Biochemist: The site on this CUB domain-containing protein from Ovalentaria mixes largely polar strands with loops bearing exposed aromatic rings. How does a nanobody cover the greasy parts while satisfying polar groups that would otherwise bind water?

The target: LWLSINCNVVLTEAQGDFTSPCYPQKYPNSHTCKWTMQAPTGFIIQLSFLDFELEEAQDCMYDRVVVNTGSTESKFCGLTARGLTLNSTRNVMEVSFISDFSIQKKGFTVSFQHDLKQAVGMLL

The starting nanobody: QVQLVESGGGLVQAGGSLRLSCAASGFTGRIDSDYWYRQAPGKEREWVAAIYVSNGNTRYADSVKGRFTISRDNAKNTVYLQMNSLKPEDTAVYYCNVLLEEEPGIYGFYWGQGTQVTVSA

Here is the predicted structure of the unmutated complex.
Amino acid sequence: LWLSINCNVVLTEAQGDFTSPCYPQKYPNSHTCKWTMQAPTGFIIQLSFLDFELEEAQDCMYDRVVVNTGSTESKFCGLTARGLTLNSTRNVMEVSFISDFSIQKKGFTVSFQHDLKQAVGMLL
Amino acid sequence: QVQLVESGGGLVQAGGSLRLSCAASGFTGRIDSDYWYRQAPGKEREWVAAIYVSNGNTRYADSVKGRFTISRDNAKNTVYLQMNSLKPEDTAVYYCNVLLEEEPGIYGFYWGQGTQVTVSA
Repeated sequence: LWLSINCNVVLTEAQGDFTSPCYPQKYPNSHTCKWTMQAPTGFIIQLSFLDFELEEAQDCMYDRVVVNTGSTESKFCGLTARGLTLNSTRNVMEVSFISDFSIQKKGFTVSFQHDLKQAVGMLL
Repeated sequence: QVQLVESGGGLVQAGGSLRLSCAASGFTGRIDSDYWYRQAPGKEREWVAAIYVSNGNTRYADSVKGRFTISRDNAKNTVYLQMNSLKPEDTAVYYCNVLLEEEPGIYGFYWGQGTQVTVSA
């Protein structure tokens, strides 16, 4: 009945950026995307949300971005991730975006880069 | 393959009730949330109800609040829509829609084929 577009992207470049669909126009309803950032062993990924606006909801149940740093999984909606920087614990970071049936907003834009682990963090 | 099988549609007089079911099978992973949509002839598809598996929370379109109840049987991976006090304007094809997490962090929306509900005056 409808064409389902579920995007799943692997990013291996040492730095880059990505956005929600249609950014800065409103993102579509009923959409899913996953970005997997992979760095070489010995590196971590630093990710920054340069802009962020999703539908606000209790527990971010509706539209949401989920970031998996390797050790934690965090959900964001509303304006909560705007300007936030996150680091992975190992050489992989994953970002998932899910939009549901309701209010669409501008979405988000992300910048990421590979960083060498701090000397102490090599074994932690 | 993912299969969504709706049942329970039919013809009913205004004021009556129907219970729709949608059984999900043929997937790995877990269901994140279930939705019901409907589409009347000549109209755009509209959302009707949602249930979120993690906490059991439900949401309803204003046009059906107080008349429709969404629920699910987690053991059977089956979602229900209890439709009471039906009105002719509820006449539509009702679609089951499921958000699956088949692999960690990989989500997809899946649709059933729909079931006809006709409410006569």

Structural biologist: Structures and effects on binding here are all computational judgments from a structure prediction model, not measurements. Numbering is sequential along each chain, rather than by an antibody scheme.

Initially, the binder's Tyr35, Tyr37 and Trp47 gather around target Phe101, and its Asp32 forms a salt bridge with target Arg64. CDR2 meets target Met61 and Tyr62, while CDR3 makes backbone hydrogen bonds to target Thr32, Lys34 and Ser96.

Biochemist: What does the swap N57W do in CDR2?

Structural biologist: It is predicted to be neutral. Asn57 rests against target Met61, and tryptophan reaches Gln58 as well, apparently to no advantage. The starting sequence remains the working design.

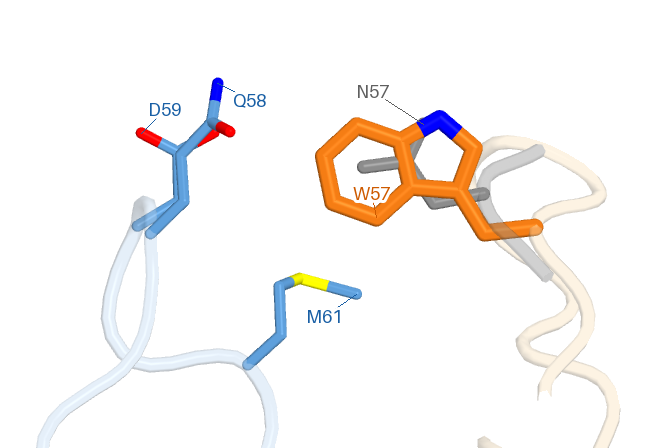
N57W near target Gln58, Asp59 and Met61, with the old side chain gray, the new one orange and target residues blue. Throughout, dashed lines are the polar contacts of just the one model drawn; the description keeps to bonds found in a majority of the models.

Biochemist: And I106E with F109Q, in CDR3?

Structural biologist: That candidate underperforms badly in silico. Ile106 lies against target Lys34, and Phe109 covers target Ser30, His31, Thr32 and Ser99. With both made polar, the model cannot place the binder reliably. Lost nonpolar surface is a plausible cause, though neither swap is isolated.

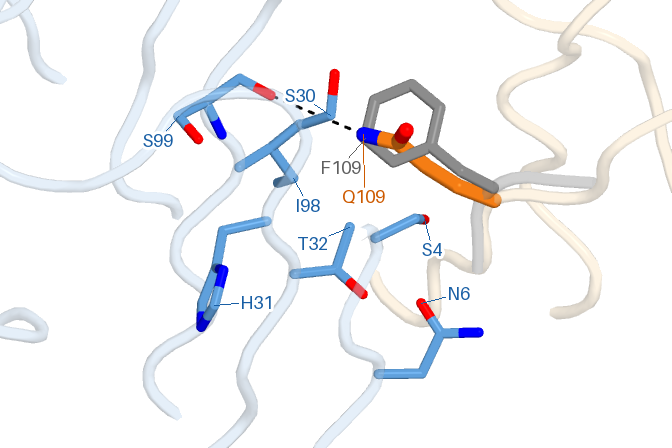
F109Q with target Ser30, His31, Thr32 and Ser99.

Biochemist: What about D32N with Y52F?

Structural biologist: The pair is predicted to be strongly deleterious, leaving no trustworthy pose. In CDR1, Asp32 gives up the charge that pairs with target Arg64, while Tyr52, beside target Met61 and Tyr62, loses its hydroxyl. I suspect the salt bridge, but cannot separate the two.

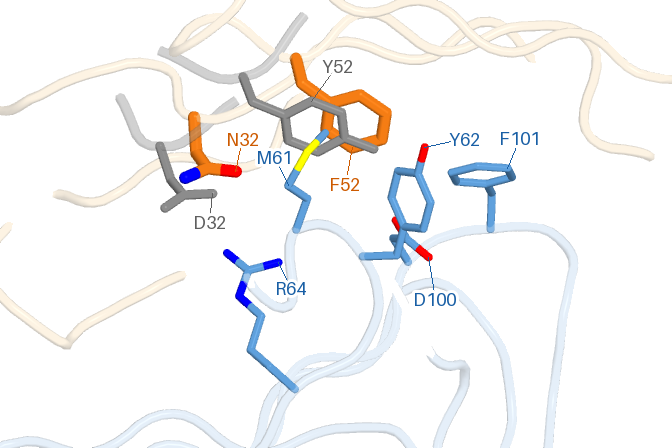
D32N and Y52F with target Met61, Tyr62 and Arg64.

Biochemist: How does Y35W fare in CDR1?

Structural biologist: It underperforms in silico and is dropped. Tyr35 sits against target Phe101, and tryptophan keeps that contact while adding Asp100. The contacts don't explain the decline, though the larger ring may crowd the aromatic cluster.

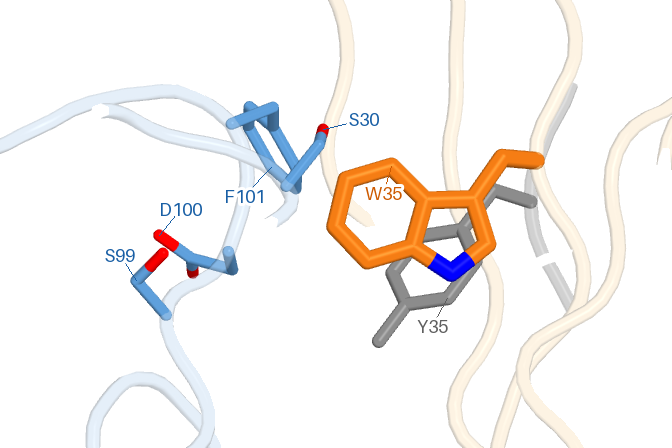
Y35W with target Asp100 and Phe101.

Biochemist: And Y107F in CDR3?

Structural biologist: Neutral, by prediction, so the working design stands. Either ring lies against target Thr32 and Ile98, and the backbone hydrogen bond to Thr32 persists. The hydroxyl seems dispensable.

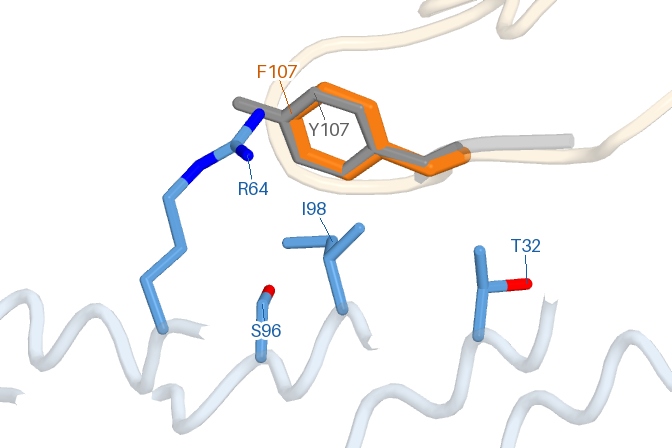
Y107F with target Thr32 and Ile98.

Biochemist: What about adding a hydroxyl, with F109Y?

Structural biologist: That is predicted to be beneficial, and it becomes the working design. The ring still covers target Ser30, His31 and Thr32, and its contact with Ser99 becomes a hydrogen bond to that residue's backbone. Satisfying a main-chain polar group without sacrificing the ring probably helps, even though binder Tyr52 loses contact with target Met61.

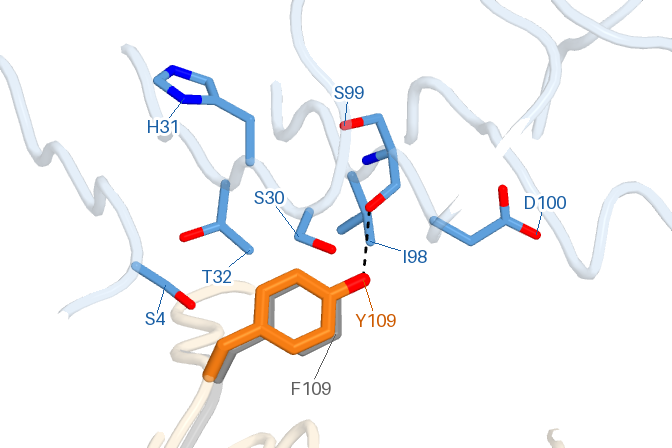
F109Y with target Ser30, His31, Thr32 and Ser99.

Biochemist: Next, Y52V together with Y107I?

Structural biologist: This candidate underperforms severely in silico, and its placement becomes uncertain. In the working design, Tyr52 touches target Tyr62 and hydrogen-bonds to Asp100, while Tyr107 covers target Thr32 and Ile98. Both rings give way to branched aliphatic groups, so either loss could be responsible.

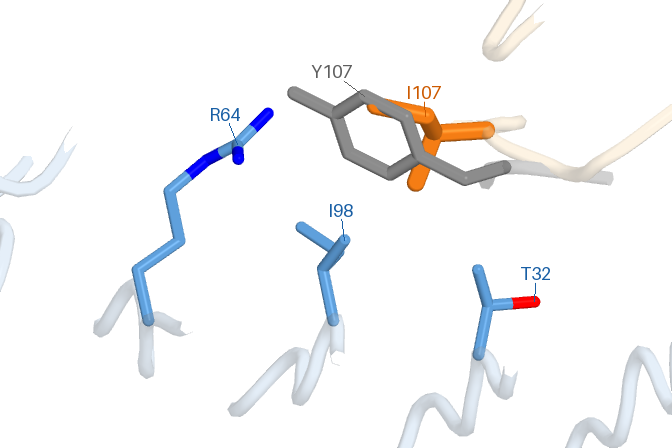
Y107I with target Thr32, Arg64 and Ile98.

Biochemist: And Y52V alone?

Structural biologist: It is predicted to be neutral and isn't kept. Valine loses the bond to target Asp100 but touches Met61 and Tyr62, and binder Leu99 now meets target Ile98. That points to Y107I, alone or in combination, as the previous candidate's problem.

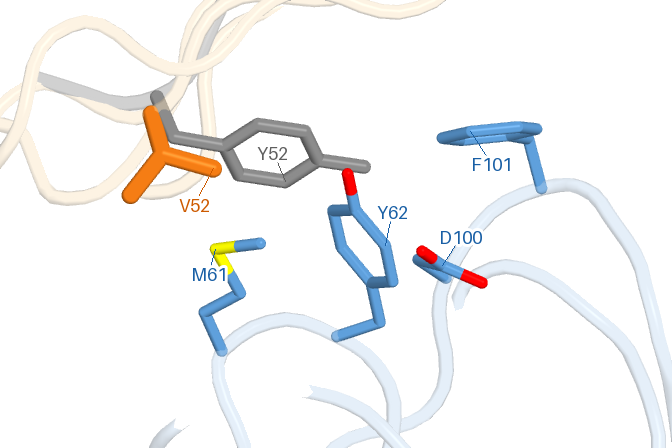
Y52V with target Met61, Tyr62 and Asp100.

Biochemist: Y52N, then?

Structural biologist: That swap is predicted to be deleterious. Asparagine only grazes target Met61, giving up Tyr62 and Asp100, although binder Leu99 again reaches target Ile98. Since valine is tolerated, nonpolar contact with Tyr62 may matter more than the hydrogen bond.

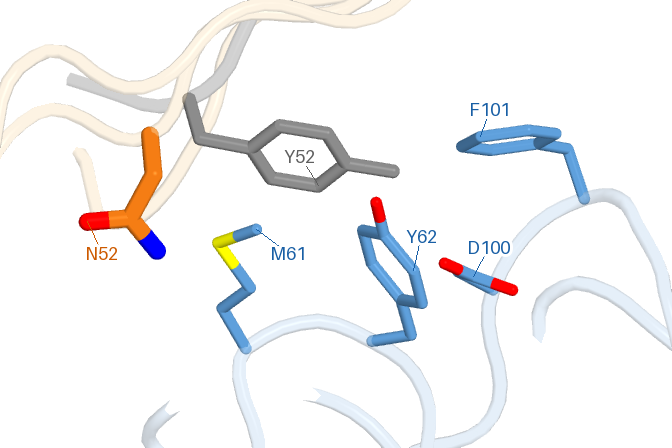
Y52N with target Met61, Tyr62 and Asp100.

Biochemist: What does G108K do in CDR3?

Structural biologist: It makes no real difference in silico, so glycine stays. Gly108 just brushes target Asn6 and Thr32, and lysine brushes only Thr32, finding no partner for its charge.

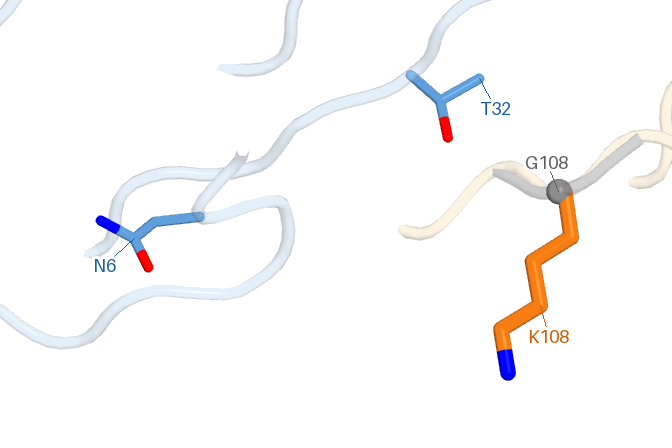
G108K with target Asn6 and Thr32.

Biochemist: And Y52D with R59V, both in CDR2?

Structural biologist: The candidate underperforms in silico. Binder Arg59 normally forms salt bridges with target Glu55 and Asp100 and lies against Tyr62 and Phe101, whereas valine touches only Gln58. Asp52 trades tyrosine's contacts for target Met61 and a salt bridge with Lys75, but sits near the like charge of target Asp59.

The whole binder shifts. Its Tyr35 and Trp47 leave target Phe101, which Tyr37 now touches, and Tyr35 bonds to target Arg64 and the Met61 backbone instead. Making CDR2 more negative beside acidic residues looks unfavorable, though the swaps share the blame.

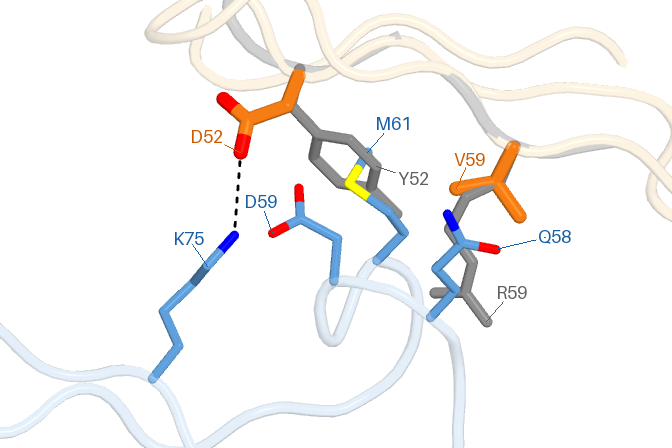
Y52D and R59V with target Gln58, Asp59, Met61 and Lys75, the old binder laid onto the new pose.

Biochemist: How about Y107S?

Structural biologist: The prediction is deleterious. Serine preserves the backbone bond to target Thr32 but loses the side-chain packing on Thr32 and Ile98. Taken with the phenylalanine and isoleucine candidates, this suggests the patch prefers a broad, flat ring.

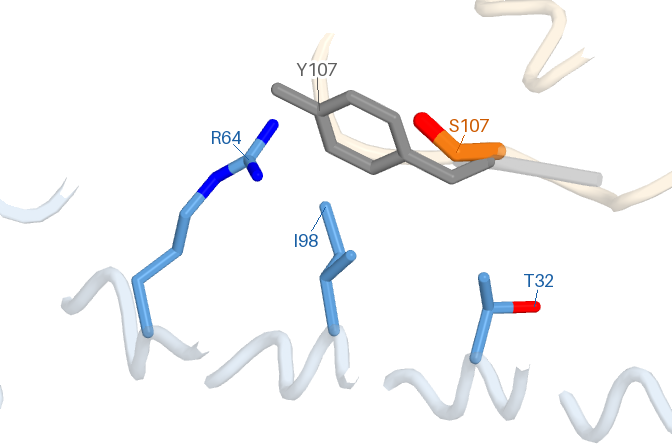
Y107S with target Thr32 and Ile98.

Biochemist: And G105L in CDR3?

Structural biologist: It outperforms the working design in silico and replaces it. Glycine offers just a backbone hydrogen bond to target Ser96. Leucine retains that and nestles among target Lys34, Val66, Glu73, Glu94 and Ser96. Lysine and glutamate have hydrocarbon stems, so leucine probably finds nonpolar surface even among these charges. Elsewhere, binder Tyr52 regains target Met61, and Tyr109 loses target His31.

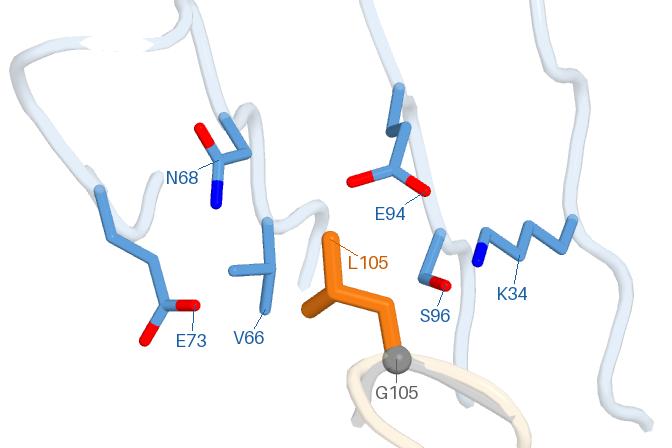
G105L with target Lys34, Val66, Glu73, Glu94 and Ser96.

Biochemist: What happens with I106L plus Y107F?

Structural biologist: Together they are predicted to be beneficial, and both carry forward. Leu106 keeps target Lys34 and adds Asn8, while Phe107 adds target Ser96 to its existing contacts. Binder Tyr109 recovers target His31, though Arg59 loses its bridge to target Glu55. A closer CDR3 fit may explain the gain. Y107F was neutral alone, but in an earlier background, so I can't credit leucine alone.

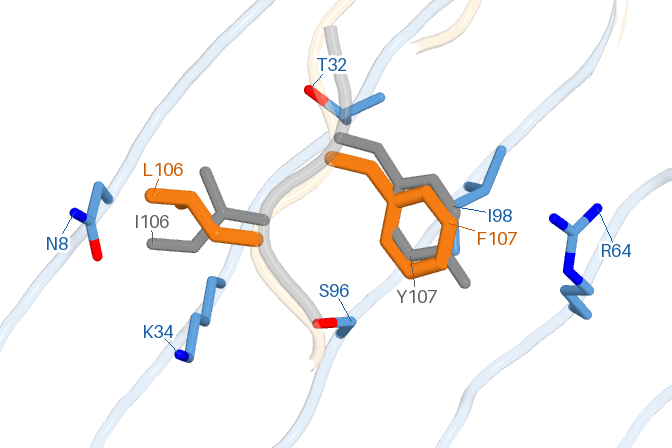
I106L and Y107F with target Asn8, Thr32, Lys34, Ser96 and Ile98.

Biochemist: And R30S, N57T and P104R, one in each CDR?

Structural biologist: That candidate outperforms in silico and becomes the working design, with all three swaps. Binder position 30 has no stable target contact either way, and Thr57 touches target Met61 as asparagine did. Arg104 preserves proline's backbone bond to target Lys34 and adds a salt bridge with Glu94. That charge pair is the likeliest explanation, although no candidate isolates it.

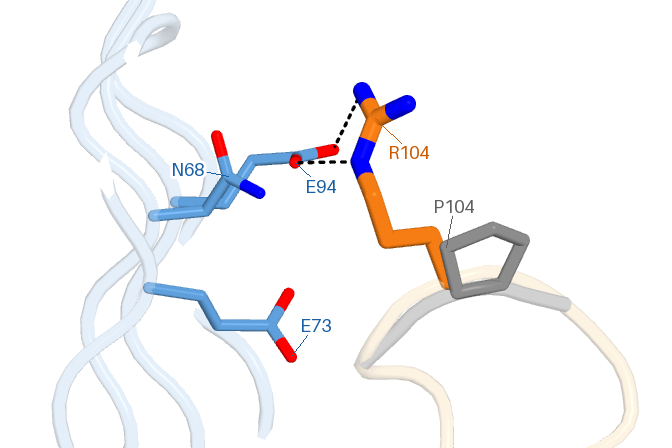
P104R with target Asn68, Glu73 and Glu94.

Biochemist: What does Y52S do?

Structural biologist: It is predicted to be deleterious, so tyrosine stays. Tyr52 leans on target Tyr62, whereas serine makes no lasting contact. As with asparagine, a small polar group seems a poor replacement for nonpolar surface.

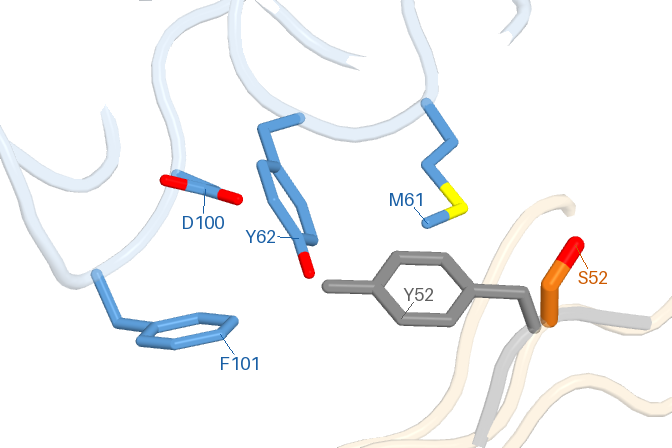
Y52S with target Met61 and Tyr62.

Biochemist: And Y109N?

Structural biologist: It underperforms in silico. Tyr109 covers target Ser30, His31 and Thr32, bonds to the Ser99 backbone, and uses its own backbone to bond to Asn6. Asparagine manages only a bond to the target's Ser30 backbone. Binder Asn55 gains target Met61, while Leu105 loses target Glu73. Hydrogen bonding apparently cannot stand in for the ring.

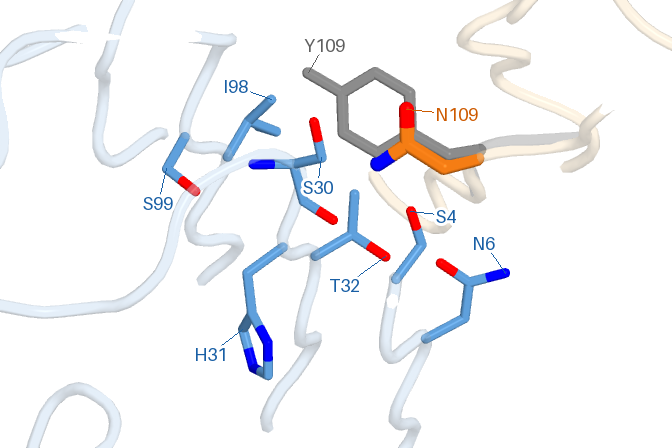
Y109N with target Asn6, Ser30, His31, Thr32 and Ser99.

Biochemist: Which design comes out best overall?

Structural biologist: The one carrying R30S, N57T, P104R, G105L, I106L, Y107F and F109Y. It far outperforms the start in silico, with a confidently predicted interface.

Its sequence: QVQLVESGGGLVQAGGSLRLSCAASGFTGSIDSDYWYRQAPGKEREWVAAIYVSNGTTRYADSVKGRFTISRDNAKNTVYLQMNSLKPEDTAVYYCNVLLEEERLLFGYYWGQGTQVTVSA

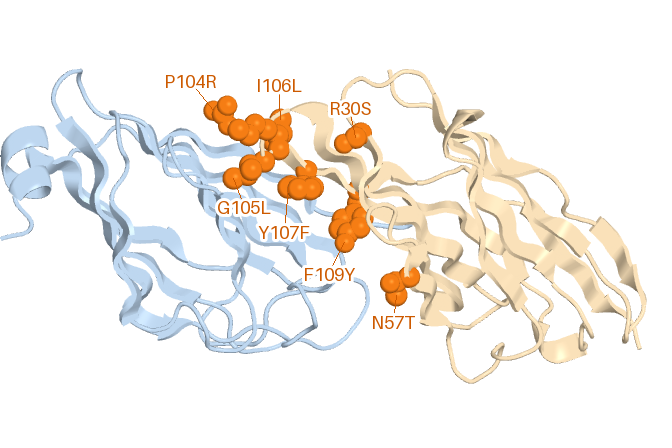
The final complex, with the target pale blue, the binder pale orange and side chains that differ from the start as orange spheres.

Biochemist: So what does this target want from a binder?

Structural biologist: The predictions favor a CDR3 that hydrogen-bonds to the strands through its backbone and covers them with substantial side chains. That means leucine at 105 by target Val66, an aromatic ring at 107 over target Thr32 and Ile98, and tyrosine at 109 reaching the target's Ser99 backbone. Leu106 by target Lys34 and Arg104 by target Glu94 belong to favored combinations.

Elsewhere, the best design retains Tyr35, Tyr37 and Trp47 around target Phe101, with Asp32 paired to target Arg64 and Arg59 to target Asp100. Binder position 52 prefers nonpolar surface against target Tyr62, from tyrosine or valine. The predictions disfavor small polar residues at binder positions 52, 107 and 109, tryptophan at 35, and the combinations that remove the charge of Asp32 or Arg59. Extra bulk at 57 or a positive charge at 108 brings no predicted gain.